Side-chain substitutions in a minibinder against phycocyanin alpha phycocyanobilin lyase

The site on cyanobacterial phycocyanin alpha phycocyanobilin lyase posed a problem of mixed chemistry. Its helices displayed charged groups among nonpolar side chains, and covering such a surface generally means replacing the hydrogen bonds that polar groups made with water. All structures and binding effects described here came from computational prediction, and none was measured.

Target sequence: MHSDRLFQLESMLRSGAINQRKAALDELAQTPAHIAIPLLQRLASDEDFLCRRFAVMGLGNHPTPASLQILKDLLEKEADNNVLSEIANSLFEFGDESVPVLQKLFERNHHWLTRQTIISILMEAHQDDVLLAVIREALQDETQTVKETAILALGTLLKGKLHQEALNILSELSQAQDWRDRWRTATALNLSSSPQAKEILAKLQQDENHYVVAAALEASLPHE

Starting binder, 64 residues: DDDDGDEELDRRYEKRFRRQKIIYLIVFPEAKPFLDSIPDPRDGFMTAIQEVEEHEPEPEEYNR

Backbone model:
Amino acid sequence: MHSDRLFQLESMLRSGAINQRKAALDELAQTPAHIAIPLLQRLASDEDFLCRRFAVMGLGNHPTPASLQILKDLLEKEADNNVLSEIANSLFEFGDESVPVLQKLFERNHHWLTRQTIISILMEAHQDDVLLAVIREALQDETQTVKETAILALGTLLKGKLHQEALNILSELSQAQDWRDRWRTATALNLSSSPQAKEILAKLQQDENHYVVAAALEASLPHE
Amino acid sequence: DDDDGDEELDRRYEKRFRRQKIIYLIVFPEAKPFLDSIPDPRDGFMTAIQEVEEHEPEPEEYNR
């Protein structure tokens, strides 16, 4: 029997406490997709943003063509940035094919939560060219936390084919007027052992700001 | 007995918490001691959702 239980799960997701919503979500993840997806799709249109957030999270637990199309359609209608950020998380469960969708969302939506979420996802995506393009746009964002997230994300590029491009950008940022940019630059450089990164860190160890100096000294320690 | 579905679900929650931690440690640096004290990443993710439910995160003080 699933009909009475499905009603209970819907009620828990719609109006339950956080732990009840999570429990319902976890049970729906183990429920066949053709049963779970229609229920989650209905809840993804609820008036309560928290209900919608859990519903789109649940769709990501069923990575089927139906769920993907539902999530794409919801991107066009959703206005709450907490829900948009959760749609982005769920889209990434579809792997590489979601990356162009995430990049387009980043370009279109300028809210700090959505942008920082997408950057954090793309740090895991292993598509370095896309991540660099997003980073370059994020560095022009008027919101400081978006810029700092992009600087930290440059650190992930230091291990791949775009390491020189990342180092060139971090070298410029190491001379930024805002100490927070220099601070995050020192943190990002910790992920490189190259002589160029060590040279930049040595200059940052002489910085006027104590947080920058501390980050640059920490990056110089042997890691392990 | 427990199956591979639970492990994949846990992995998804852990990744979401990792992403949230990146975001929130920049936006709310005062949250670092609290977030570092959470022993189970799945609890951390749900705690962050509960915090957002009460009000939207607003980094205006930091971004000035």
């Amino acid at each position: 029997m699933h009909s009475d239980r499905l009603f209970q799960l819907e009620s828990m997701l719609r109006s339950g406490a956080i732990n009840q919503r999570k429990a319902a979500l976890d049970e729906l993840a183990q429920t066949p997709a053709h049963i779970a997806i229609p229920l989650l799709q209905r809840l993804a249109s609820d008036e309560d943003f928290l209900c919608r957030r859990f519903a789109v999270m649940g769709l990501g637990n069923h990575p089927t063509p139906a769920s993907l199309q539902i999530l794409k359609d919801l991107l066009e209608k959703e206005a709450d940035n907490n829900v948009l950020s959760e749609i982005a998380n769920s889209l990434f469960e579809f792997g590489d094919e979601s990356v162009p969708v995430l990049q387009k969302l980043f370009e279109r939506n300028h809210h700090w939560l959505t942008r920082q979420t997408i950057i954090s996802i793309l740090m895991e995506a292993h598509q370095d060219d896309v991540l660099l393009a997003v980073i370059r746009e994020a560095l022009q964002d008027e919101t400081q936390t978006v810029k700092e997230t992009a600087i930290l994300a440059l650190g992930t590029l230091l291990k791949g084919k775009l390491h020189q491009e990342a180092l060139n950008i971090l070298s410029e940022l190491s001379q930024a007027q805002d100490w927070r940019d220099r601070w995050r630059t020192a943190t990002a450089l910790n992920l490189s052992s190259s002589p160029q990164a060590k040279e930049i860190l040595a200059k940052l160890q002489q910085d006027e700001n104590h947080y920058v100096v501390a980050a640059a000294l920490e990056a110089s320690l042997p890691h392990e | 007995d427990d199956d591979d579905g639970d492990e994949e679900l846990d992995r998804r929650y852990e990744k979401r918490f990792r992403r949230q931690k990146i975001i929130y440690l920049i936006v709310f640096p005062e949250a670092k001691p609290f977030l570092d004290s959470i022993p189970d990443p799945r609890d951390g993710f749900m705690t962050a959702i509960q915090e957002v439910e009460e009000h939207e995160p607003e980094p205006e003080e930091y971004n000035r």

Each trial modified the running best, initially this sequence, and substitutions were carried forward only where stated.

In trial 1, M46S was predicted to bind more weakly. Met46, in the binder's third helix, had rested against target Ile18, Lys22 and Phe54, whereas serine only grazed the surface. The short polar side chain probably left this patch poorly covered.

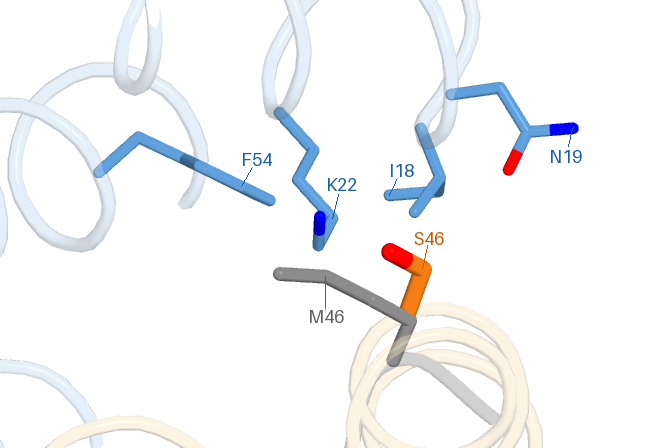
M46S beside target Ile18, Asn19, Lys22 and Phe54, with the old side chain gray, the new one orange and target residues blue. Only one of the repeated predictions is pictured each time, with dashes for its possible hydrogen bonds; the text follows the consensus of the predictions, so the two can differ.

Trial 2, N63Y, left predicted binding about the same. Near the binder's C terminus, Asn63 had hydrogen-bonded to the backbone of target Gln144 and Thr145. Tyrosine instead lay against those residues and Arg180 and bonded to target Glu148, while binder Tyr62 lost its own bond to that glutamate. Gains and losses apparently cancelled.

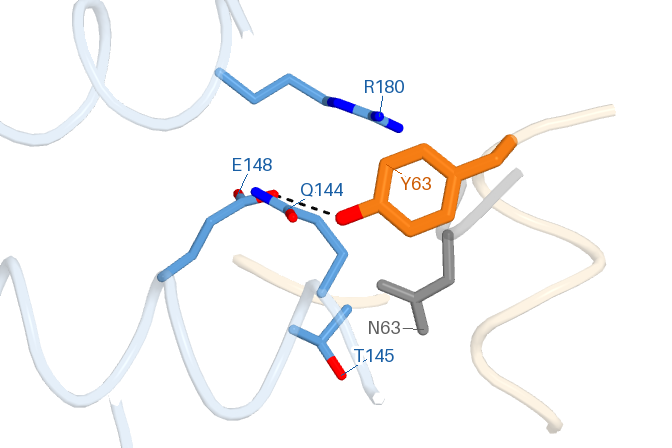
N63Y near target Gln144, Thr145, Glu148 and Arg180, with the old binder laid onto the new pose.

The R19K/N63A variant of trial 3 was predicted to bind much more weakly. Arg19, in the binder's first helix, had hydrogen-bonded to target Asn89, touched Ser120 and Ile121, and formed a salt bridge with Glu124. The variant could not be placed reliably, so its contacts were unknown. Lysine offers fewer hydrogen-bond donors than arginine, and alanine cannot make Asn63's side-chain bonds, so either substitution or both could have been responsible.

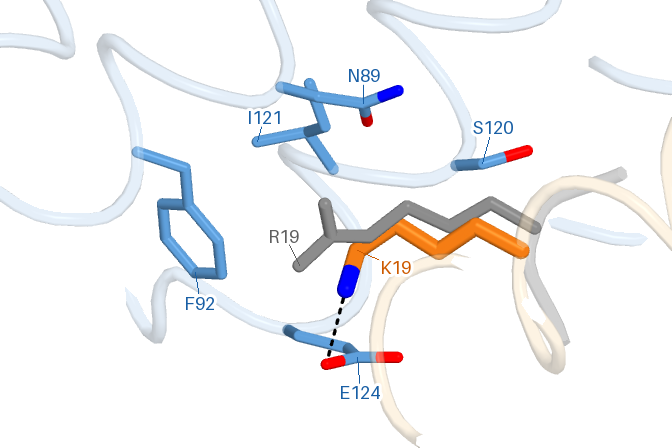
R19K among target Asn89, Phe92, Ser120, Ile121 and Glu124.

Trial 4 introduced L9H/Y13N, which was predicted to bind far more weakly. In the first helix, binder Leu9 had touched target Asp26 and Ala29, while Tyr13 lay against target Lys22 and hydrogen-bonded to Asp26. Histidine made its own bond to Asp26, but asparagine found no lasting partner. Losing the large ring was a plausible cause, although the pair did not isolate it.

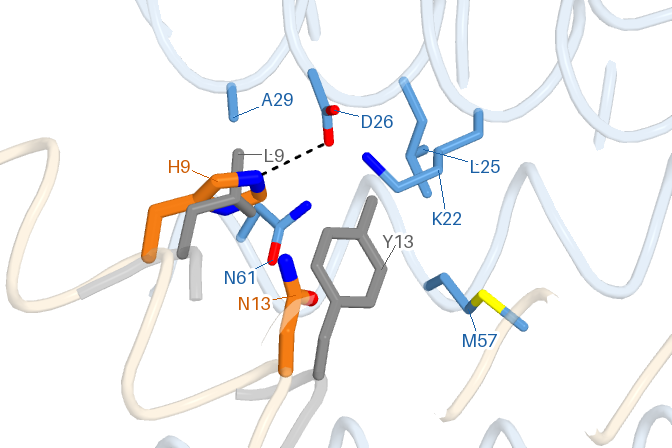
L9H/Y13N with target Lys22, Leu25, Asp26, Ala29, Met57 and Asn61.

D3S, in trial 5, made no appreciable difference to predicted binding. Neither aspartate nor serine held a contact with the target from this spot near the binder's N terminus, suggesting that the charge mattered little.

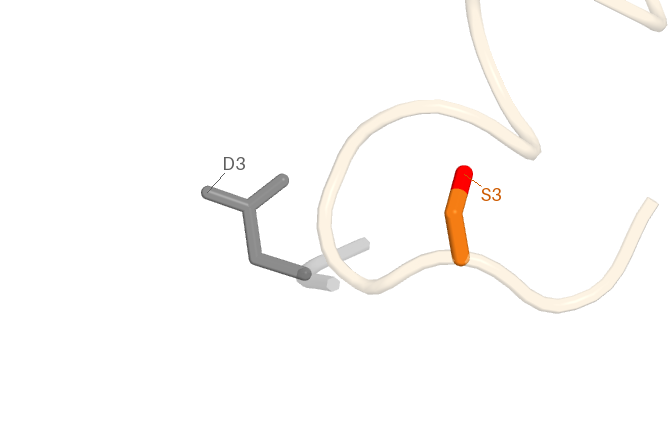
D3S, with the old binder laid onto the new pose and no target residue close enough to draw.

With I23P/I49L in trial 6, the binder was predicted to bind much more weakly. Binder Ile23 had sat against target Gln116 and Thr117, and binder Ile49 against target Arg53 and Phe54. No dependable arrangement emerged for the variant. Proline lacks the backbone hydrogen that a helix needs and may have distorted the first helix, but this trial could not exclude an effect of leucine in the third.

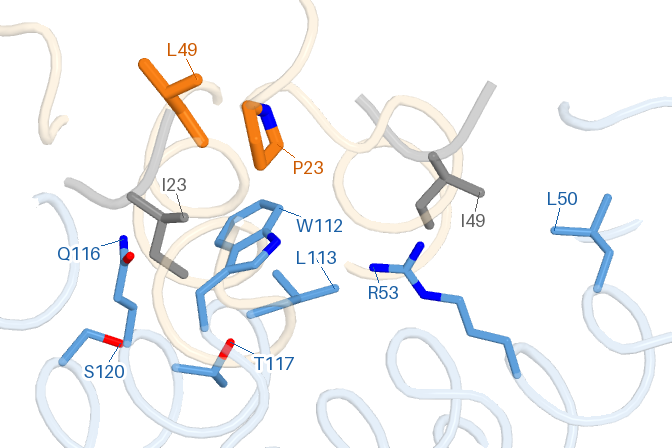
I23P/I49L laid onto the earlier design's pose, near target Leu50, Arg53, Trp112, Gln116 and Thr117.

Trial 7 tested F45Y, which was predicted to bind more tightly and became the running best. Phe45, in the binder's third helix, had leaned on target Met57. Tyrosine preserved that contact, reached target Glu86 and hydrogen-bonded to both Glu86 and Arg53. Binder Arg16 also gained a salt bridge with target Glu93. The added hydroxyl probably suited this boundary between nonpolar and charged surface, supplying polar bonds without sacrificing the ring.

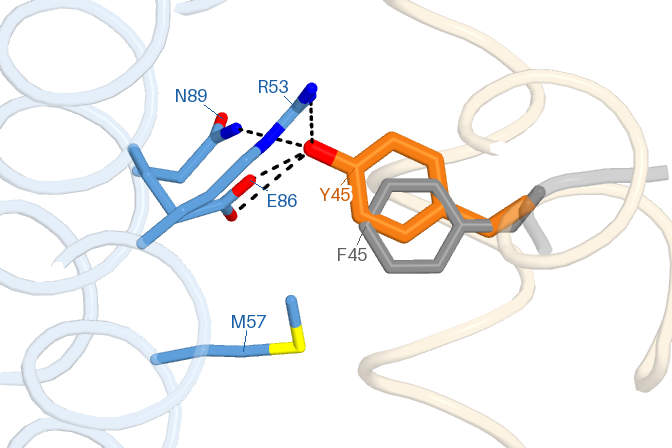
F45Y among target Arg53, Met57, Glu86 and Asn89.

In trial 8, E51L/E53L was predicted to bind more tightly, and both substitutions joined F45Y in the running best. In the third helix, binder Glu53 had touched target Leu50, and leucine there reached Phe49 as well. Position 51 had no stable target contact with either side chain. The first helix's contacts also shifted, with binder Tyr13 leaving target Lys22 for Met57 and Asn61. A better hydrophobic match at position 53 was a likely explanation, but neither substitution was tested alone.

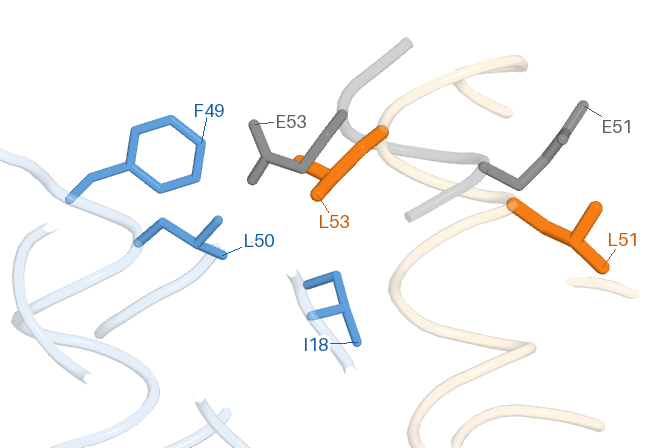
E51L/E53L with target Ile18, Phe49 and Leu50.

Predicted binding held steady with I49Y in trial 9. Like isoleucine, the tyrosine lay against target Arg53, and it also extended to Leu50. However, binder Gln20 lost its hydrogen bond to Arg53, which may have offset the extra packing.

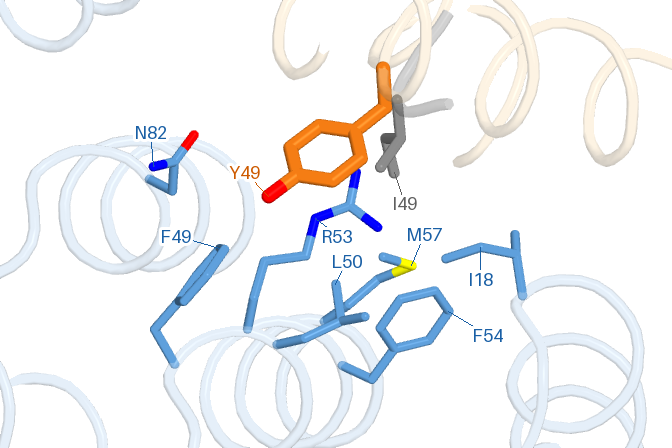
I49Y near target Phe49, Leu50, Arg53, Phe54 and Met57.

Trial 10, D43Q, was predicted to bind about as tightly as the running best. Asp43, in the binder's third helix, had only brushed target Lys22, and glutamine made similarly faint contact with Lys22 and Asn19. This position seemed too peripheral for its charge to count for much.

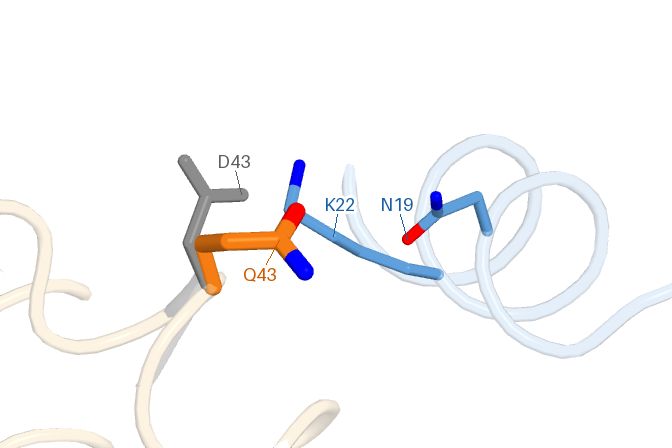
D43Q beside target Asn19 and Lys22.

R12L/R16K, in trial 11, left predicted binding essentially unchanged. Binder Arg12 had touched target Asn61 and Pro63 and formed a salt bridge with Glu93, while leucine merely rested on Glu93. At binder position 16, lysine exchanged hydrogen bonds to target Asn61 and the Met57 backbone for a salt bridge with Glu86 and a bond to Ser90. Binder Lys15 and Arg19 now paired with Glu93, so neighboring positive charges may have compensated for Arg12.

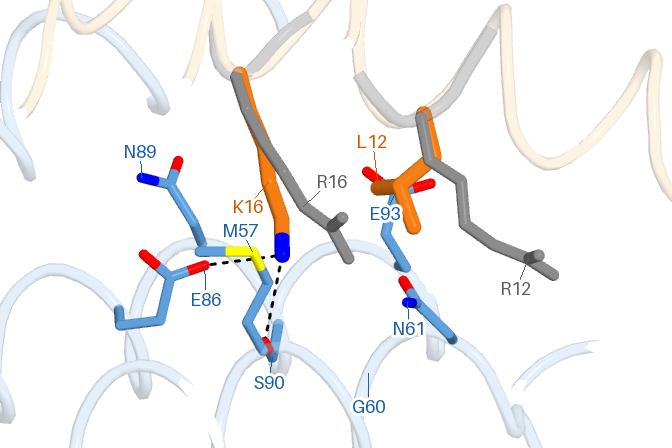
R12L/R16K with target Met57, Asn61, Glu86, Asn89, Ser90 and Glu93.

Trial 12 made the substitution I22L, with no clear change in predicted binding. Ile22, in the binder's first helix, had contacted target Met123, whereas leucine only skimmed it and nearby residues. That contact apparently contributed little.

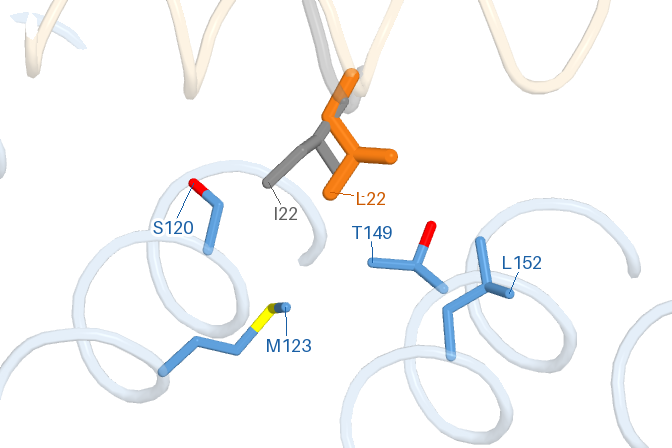
I22L near target Ser120, Met123, Thr149 and Leu152.

The R12P variant of trial 13 was predicted to bind more weakly. Proline still touched target Glu93 but could form no salt bridge, and binder Arg16 and Gln20 lost hydrogen bonds to target Asn61 and Arg53, respectively, although Arg16 found other partners. Since leucine had been tolerated here alongside R16K, disturbance of the helix seemed a likelier cause than loss of charge alone.

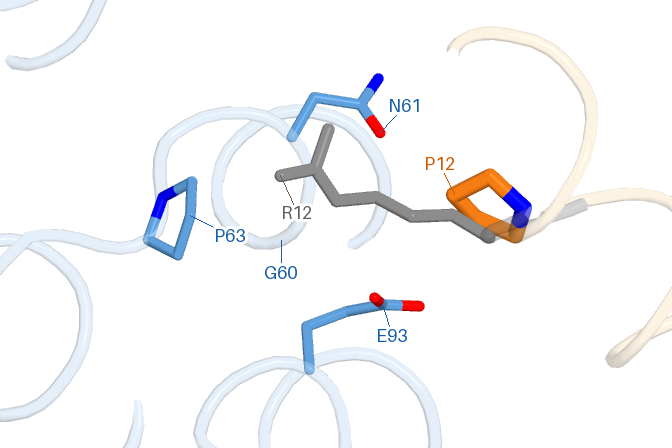
R12P beside target Gly60, Asn61, Pro63 and Glu93.

Trial 14 tested I23P alone, and it was predicted to bind far more weakly. Binder Ile23 had nestled against target Leu113, Gln116 and Thr117, while the variant's position on the target was uncertain. Proline thus sufficed for a large predicted loss without I49L, presumably by disrupting the helix, removing isoleucine's packing, or both.

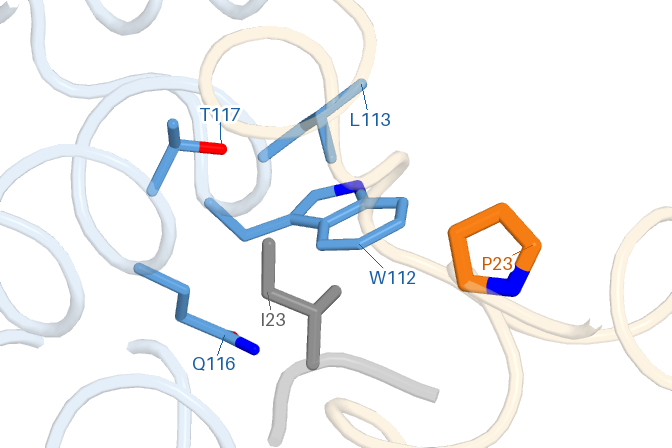
I23P laid onto the earlier design's pose, with target Trp112, Leu113, Gln116 and Thr117.

In trial 15, Y13F roughly matched the running best in predicted binding. Phenylalanine stayed against target Met57 but gave up the hydrogen bond to Asn61. Together with trial 4, this suggested that the ring at binder position 13 mattered more than its hydroxyl.

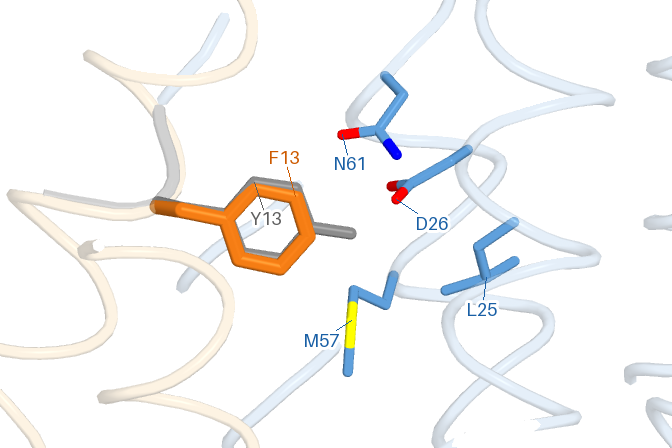
Y13F with target Leu25, Asp26, Met57 and Asn61.

P59I, in trial 16, was predicted to bind more tightly and was carried forward into the running best. Pro59, late in the binder's third helix, had touched target Trp112 and Thr143, and isoleucine kept only Trp112. Binder Ile23 and Val52 also gained contact with Trp112, and binder Pro29 with target Trp183, while binder Ile22 and Pro57 lost contacts. Isoleucine's own contacts did not explain the gain, but removing proline may have let the binder settle better around Trp112.

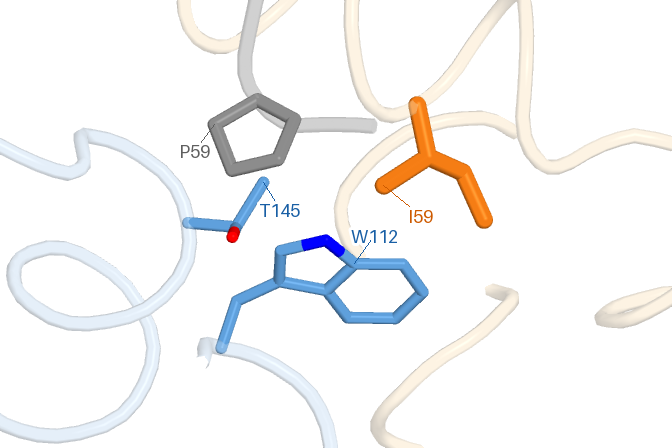
P59I near target Trp112 and Thr145, with the old binder laid onto the new pose.

Trial 17, L9R, had little effect on predicted binding. Binder Leu9 had lain against target Ala29 and Asn61, whereas arginine scarcely reached Ala29 and Gln30. Binder Asp6 lost a hydrogen bond to Gln30, and binder Arg16 gained one to the backbone of target Met57. Leucine's packing therefore appeared dispensable.

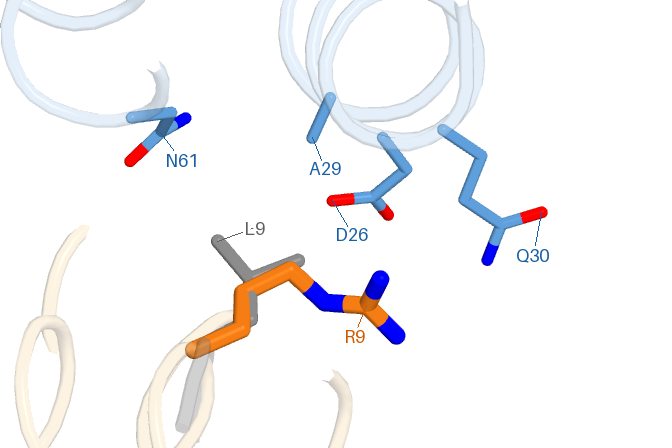
L9R beside target Asp26, Ala29, Gln30 and Asn61.

With E56V in trial 18, predicted binding stayed level. Valine, in the binder's third helix, sat against target Trp112, which glutamate had hardly touched. Binder Glu60 lost its hydrogen bond to the same tryptophan, perhaps cancelling the benefit.

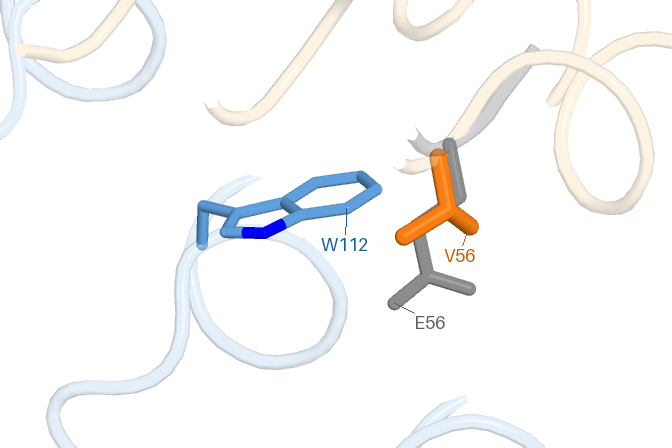
E56V beside target Trp112.

The best design overall was that of trial 16, carrying F45Y/E51L/E53L/P59I. It was predicted to bind much more tightly than the start, with a confidently modelled interface.

Final sequence: DDDDGDEELDRRYEKRFRRQKIIYLIVFPEAKPFLDSIPDPRDGYMTAIQLVLEHEPEIEEYNR

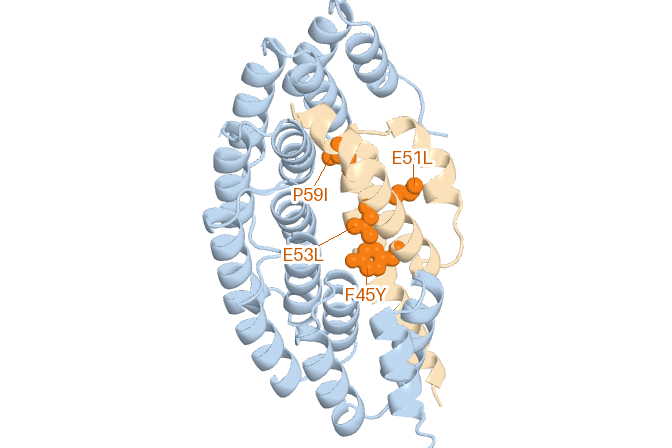
The whole final complex, with the target pale blue, the binder pale orange and the side chains of F45Y/E51L/E53L/P59I as orange spheres.

On the binder's third helix, the predictions favored tyrosine at position 45, covering target Met57 while bonding to Arg53 and Glu86, and a long nonpolar side chain at 46 against target Ile18, Lys22 and Phe54. They also favored leucines at 51 and 53 as a pair, the latter facing target Phe49, and isoleucine at 59 beside target Trp112. Binder Tyr62 and Asn63 added hydrogen bonds around target Gln144, Thr145 and Glu148.

On the first helix, the predictions supported keeping isoleucine at 23 and, less certainly because the losses came from paired substitutions, an aromatic ring at 13 and arginine at 19 facing target Glu124. Binder positions 3, 9, 22, 43, 49, 56 and 63 tolerated the single substitutions tried without clear benefit. The changes to avoid were proline at 12 or 23, serine at 46, and the combinations R19K/N63A and L9H/Y13N.